# Side-chain replacements in a minibinder against an HTH cro/C1-type protein

The target is an HTH cro/C1-type domain-containing protein from Enterobacterales.

Target sequence: MKRSHDTVIINHRLINRQGNTVIGKRLRLARVNVGLTQAELGRQAGIDEESAGARVSQYEKETHAPDFKLVCRFAAVLDVPEAYFYAVDDDLATLILQYHRYKKNNPNSTLLITPQ

Starting binder: SPPTLTLTLSRRMIEKFLDFVDALKEFLAEPAAKGGKGENPGSPDLDVPIKVTIANLRAFLDVLEEAARKQLA

The predicted pose of the binder on its target:
Amino acid sequence: MKRSHDTVIINHRLINRQGNTVIGKRLRLARVNVGLTQAELGRQAGIDEESAGARVSQYEKETHAPDFKLVCRFAAVLDVPEAYFYAVDDDLATLILQYHRYKKNNPNSTLLITPQ
Amino acid sequence: SPPTLTLTLSRRMIEKFLDFVDALKEFLAEPAAKGGKGENPGSPDLDVPIKVTIANLRAFLDVLEEAARKQLA
């Protein structure tokens, strides 16, 4: 009875030191920032209404990982780049959000990285 | 002139940035990311073709890579 397709295989370079993805942490932070409940986020991402809140709760607790297609739907609802969900390093995730927001407000802008 | 976002990063952080870009590009090339079965295709509000989403994300990552790689050359 094991569902062979429930296992999400993620590149080891995209997991934290405990061997977990950070998708749930990023999902919760982005969801709270826009003021949505777990059920509202799940419904807007296309999850069946009767399970929407429970499934988002499971993703945020990291007991189950959403596949990439669902991550893309979450990204669209929450207005964050998909890359945000995969950035294990917190400072990197912040930079990704900063660039996304800057580009949204300045579509002709360029990005410059300078050394410290 | 067009505005510029300037990020000042240590060399270690630039290397993390590039490692992340490489890792995510590798993930996007895997069959599971490209297309899984379309279990909920056709939702009007969220019907974003996965191929377009991957292309846009890859373009986003290319910009990040180009900016970071110039500092390591």

All structures here are modeled, and the effects on binding are computed estimates that no experiment has tested.

## The helical face

The first variant carries L57Y in the binder's third helix, and its predicted effect is negative. Leucine sits among target F68, E82 and A83, whereas tyrosine keeps only E82, and nearby binder F60 loses target I96. The site probably has too little room for a long, rigid ring with a polar tip. The starting design remains the parent.

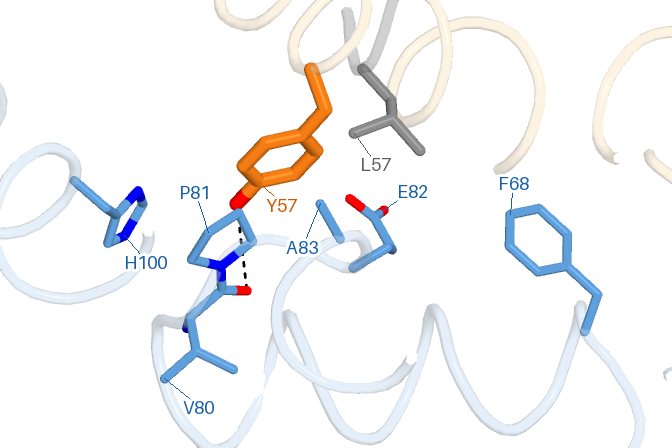
L57Y, with the old side chain in gray, the new one in orange, and target residues including F68, E82 and A83 in blue. The close-ups each come from a single predicted structure, whose polar contacts are dashed; some don't hold up in repeat predictions, and the text doesn't count them.

F17P, in the first helix, is computed to be strongly unfavorable. Phenylalanine lies against target L92 and I113, but with proline the binder cannot be placed reliably, so there are no new contacts to compare. Proline lacks the amide hydrogen needed for helical hydrogen bonding and may distort this helix.

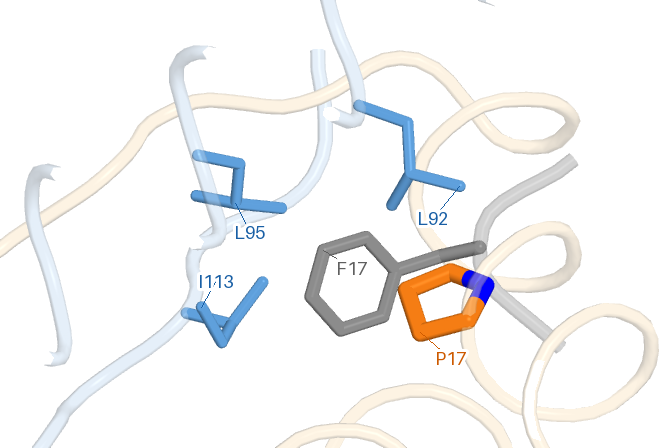
F17P beside target L92, L95 and I113.

Near the end of the third helix, Q71A has a large positive predicted effect. Glutamine touches target I113 and P115 and hydrogen-bonds to the I113 backbone; alanine keeps only the packing against I113. Meanwhile binder I14 reaches target P115, binder F17 reaches target L95, and binder K16 adds packing against target D89. A smaller side chain may let the first helix settle more closely, outweighing the lost hydrogen bond. This variant becomes the parent.

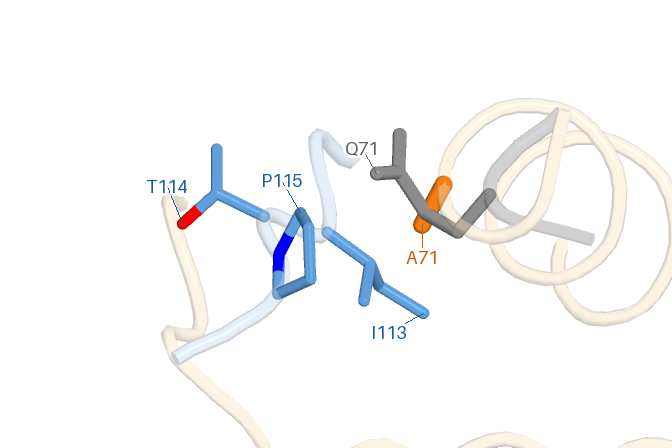
Q71A with target I113, T114 and P115.

## The paired strand

L7M, in the binder's strand, is computed to be neutral. Methionine meets target L95 and L111 just as leucine does, and the backbone hydrogen bonds to target L112 and T114 persist. Either hydrophobic side chain seems adequate, and the parent keeps leucine.

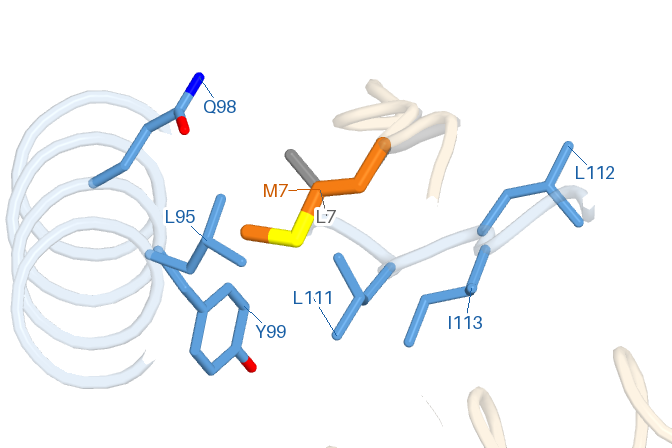
L7M among target L95, L111, L112 and their neighbors.

The adjacent replacement, T6Q, also leaves predicted binding about the same. Both threonine and glutamine rest against target L112. Side chains alternate sides along a strand, so this one probably faces away from the hydrophobic core and has room to grow. The parent is unchanged.

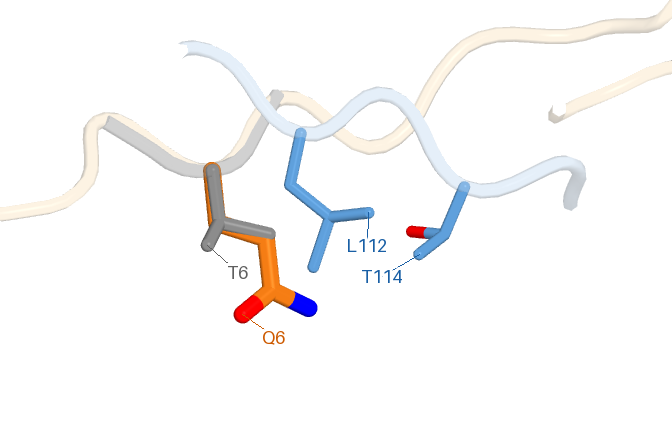
T6Q next to target L112 and T114.

## The loops and the surroundings of the strand

In the long loop before the third helix, G36N has no appreciable predicted effect. Glycine only grazes target D67 and K69, while the asparagine variant makes a backbone hydrogen bond to K69. A bond in an exposed loop may gain little over bonding to water, and the replacement is not kept.

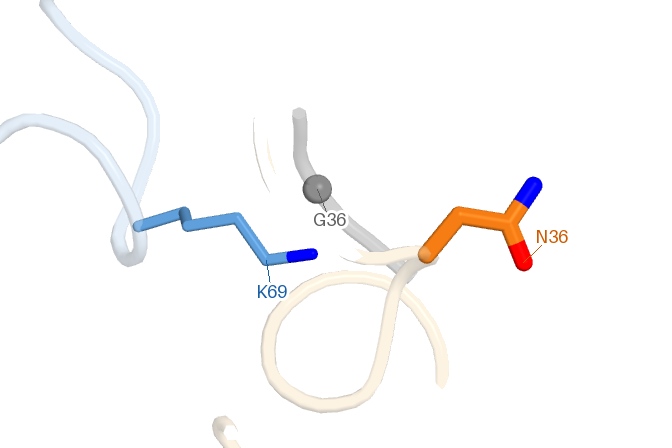
G36N near target K69, with the old binder superimposed on the new pose.

P3D, just ahead of the strand, is computed to make little difference. Aspartate gives up proline's contacts with target N106 and S109 but retains the backbone hydrogen bond with target T110. The proline ring's packing appears dispensable, though the parent stays as it is.

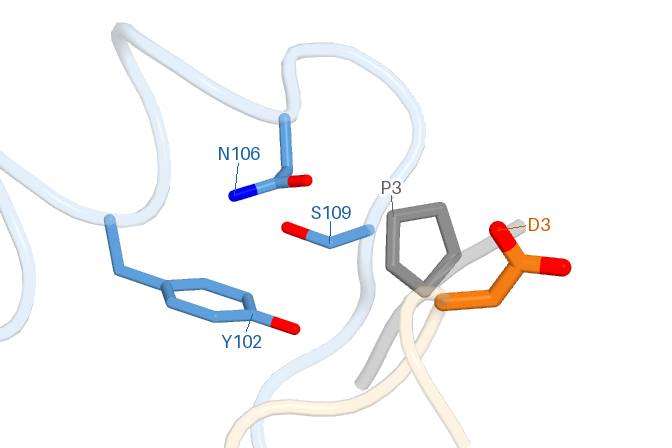
P3D with target Y102, N106 and S109.

For A67W, in the third helix, the predicted effect is strongly negative. Alanine fits against L111 and I113 on the target's strand. Tryptophan keeps both, adds target L112 and hydrogen-bonds to the L111 backbone. However, binder T6 loses target L112, and binder F17 trades target L95 for I113. The contacts alone do not explain so large a penalty, but the bulky ring may disturb how the helices and strands fit together. Alanine stays.

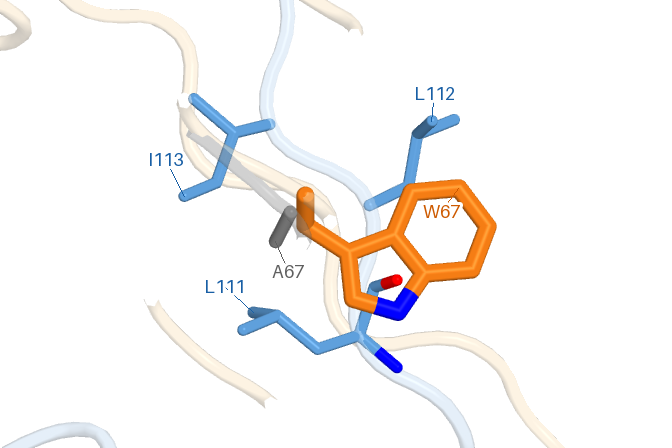
A67W against target L111, L112 and I113.

Back near the N terminus, P3H is neutral in the prediction and is not carried forward. Like aspartate, histidine loses target N106 and S109 while holding the backbone bond to target T110. Together, the two variants suggest that the side chain matters little here.

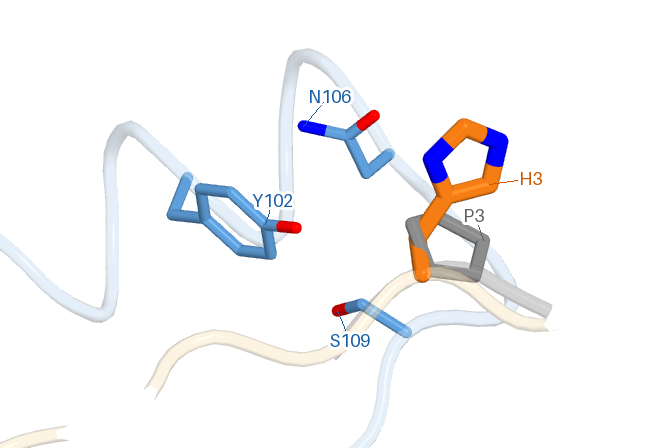
P3H alongside target Y102, N106 and S109.

## The long loop

The predicted effect of P41D is negligible. Proline has no consistent target partner, and aspartate only brushes target H5. Further along the loop, binder P44 picks up target I47 and binder L46 picks up target G46 and L70, without evident benefit. The parent keeps proline.

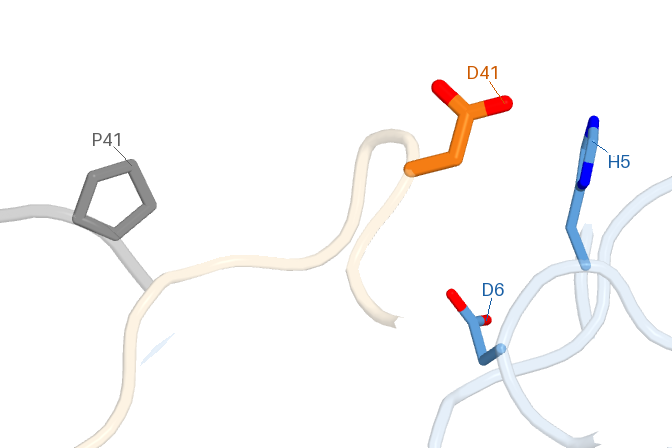
P41D near target H5 and D6, with the old binder overlaid on the new pose.

N40S is computed to be neither favorable nor unfavorable. Asparagine has a marginal contact with target R73, and serine has no stable one, so there is probably little to lose. A new salt bridge between binder E39 and target R55 brings no net gain.

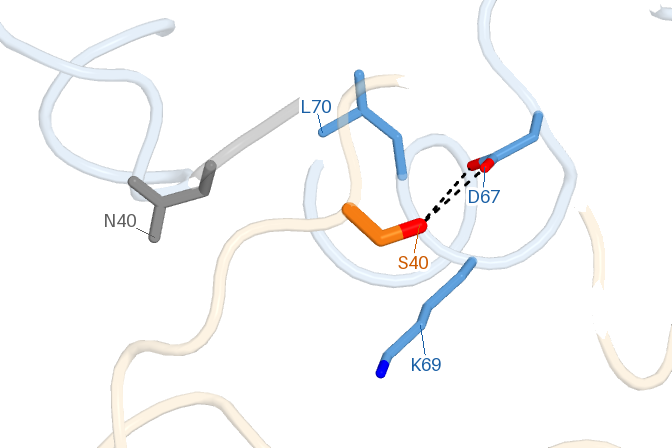
N40S with target D67, K69 and L70, the old binder aligned to the new pose.

Removing that side chain with N40G likewise leaves predicted binding level with the parent. Glycine skims target G46 and R73, supporting the idea that the asparagine does little at the interface.

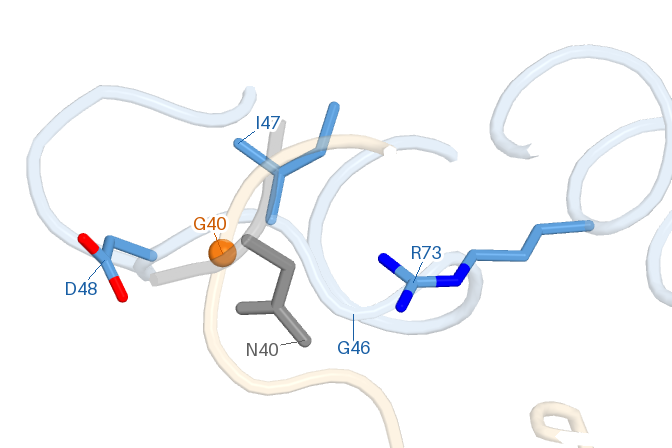
N40G near target G46, I47, D48 and R73.

N40E puts a charge at the same position, and the computed effect is again neutral. Glutamate lies against target R55, forms a salt bridge with it and hydrogen-bonds to target Y59. The cost of ordering the loop and stripping water from the charges may cancel these gains. The parent retains N40.

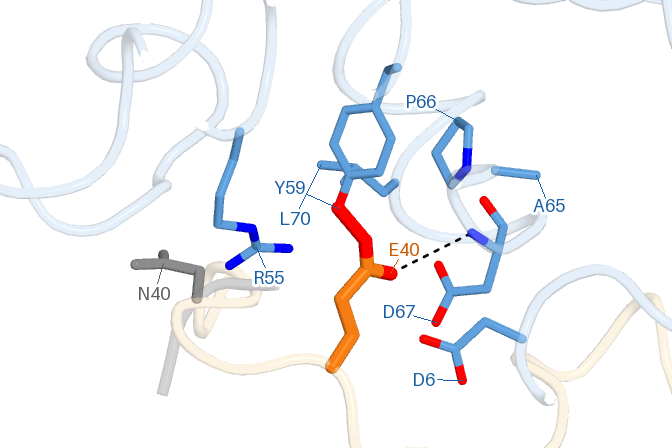
N40E with target R55, Y59 and nearby residues, the old binder superimposed on the new pose.

With K37R, predicted binding hardly moves. The parent's backbone hydrogen bond to target D67 gives way to glancing contacts with target D67 and K69. The positive charge is preserved, and the lost bond seems to be worth little.

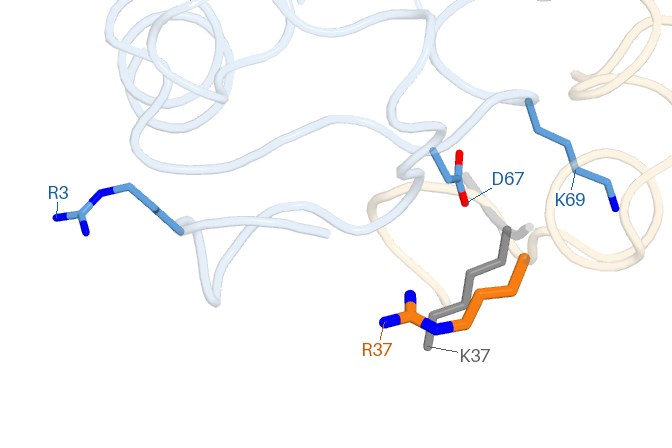
K37R beside target R3, D67 and K69.

G38Y is computed to be neutral as well. Where glycine scarcely reaches target D67 and K69, tyrosine lies against target H5, L70 and R73. Covering more surface from this loop apparently adds little, perhaps because the loop is mobile.

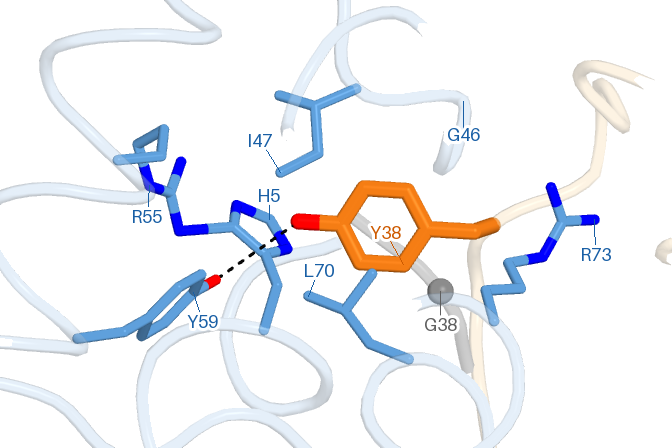
G38Y among target residues including H5, L70 and R73.

K37P produces essentially no predicted change. The backbone bond to target D67 is exchanged for contact with target F68, and binder E30 gains a hydrogen bond to target N11. Proline is presumably tolerated here because there is no helix to disrupt. None of these loop replacements enters the parent.

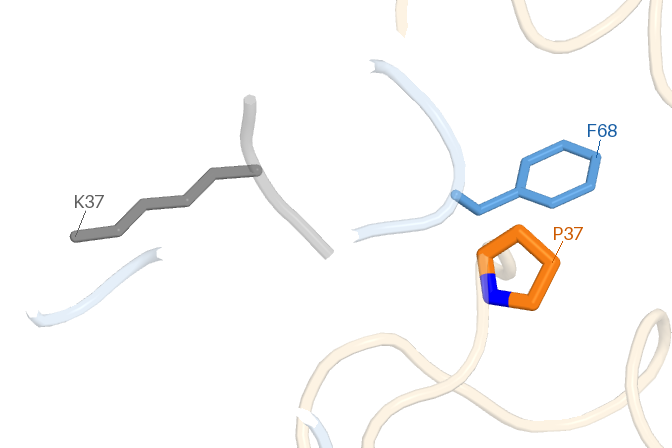
K37P by target F68, with the old binder overlaid on the new pose.

## Packing against the target's last helix

L5S, in the binder's strand, is computed to be unfavorable. Leucine nestles among target Y99, Y102 and L111. Serine keeps both tyrosines and the backbone pairing but loses L111, while binder T6 and L7 lose target L112 and L95, respectively. A small polar group probably leaves this hydrophobic site underfilled and loosens the neighboring packing, so leucine stays.

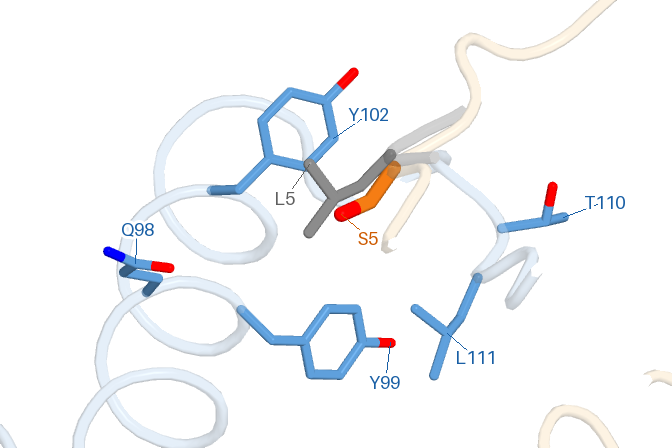
L5S with target residues including Y99, Y102 and L111.

In the first helix, F17L has a positive predicted effect. The parent's phenylalanine touches target L92 and L95, and leucine keeps only L92. Elsewhere, binder M13 gains target L92 and binder F60 gains target H100, although other contacts go, including that of binder L7 with target L95. The contacts give no clear explanation, but leucine may ease crowding while, unlike proline, supporting the helix. This replacement is kept.

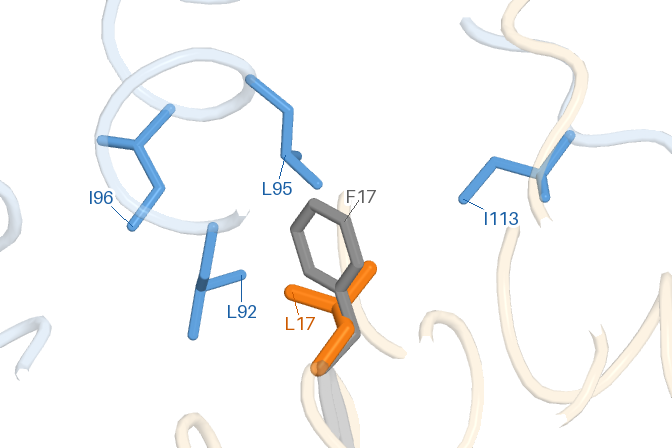
F17L among target L92, L95, I96 and I113.

## The whole interface

The best design combines Q71A and F17L, and is computed to be far more favorable than the start, with a confidently modeled interface.

Final binder: SPPTLTLTLSRRMIEKLLDFVDALKEFLAEPAAKGGKGENPGSPDLDVPIKVTIANLRAFLDVLEEAARKALA

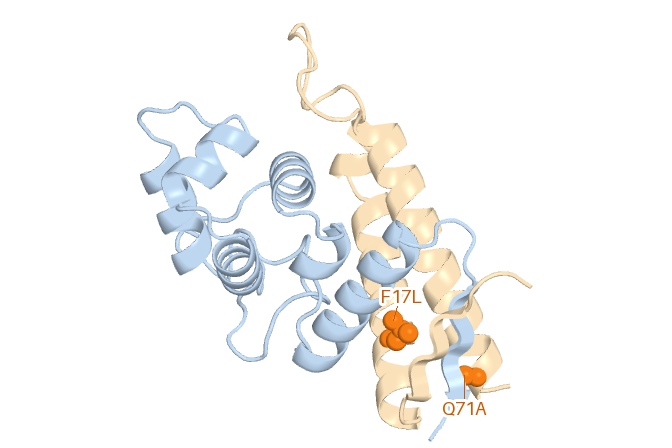
The final complex, with the target in pale blue, the binder in pale orange, and the side chains changed by F17L and Q71A as orange spheres.

The predictions favor a binder that pairs a strand with the target's C-terminal strand and lays closely fitting hydrophobic side chains beside it. On the binder's strand, position 5 does better with leucine than with small, polar serine, and position 7 accepts leucine or methionine. In the helices, moderate or small side chains fare best among those tried: leucine at 17 and 57, and alanine at 67 and 71, facing target I113.

The model also places binder F20, L24, F27 and F60 across a hydrophobic surface that includes target F68, Y86, L92 and I96. At its edge, binder D19, D22 and E26 form salt bridges with target R13, and binder K16 with target D89. No variant tests these positions, so their importance is inferred from the structure alone.

The predictions argue against proline at helical position 17 and large aromatic rings at 57 or 67. They are indifferent to the replacements tried at 3, 6 and in the long loop, even those that add hydrogen bonds or salt bridges. What they favor is a snug, uncrowded hydrophobic core.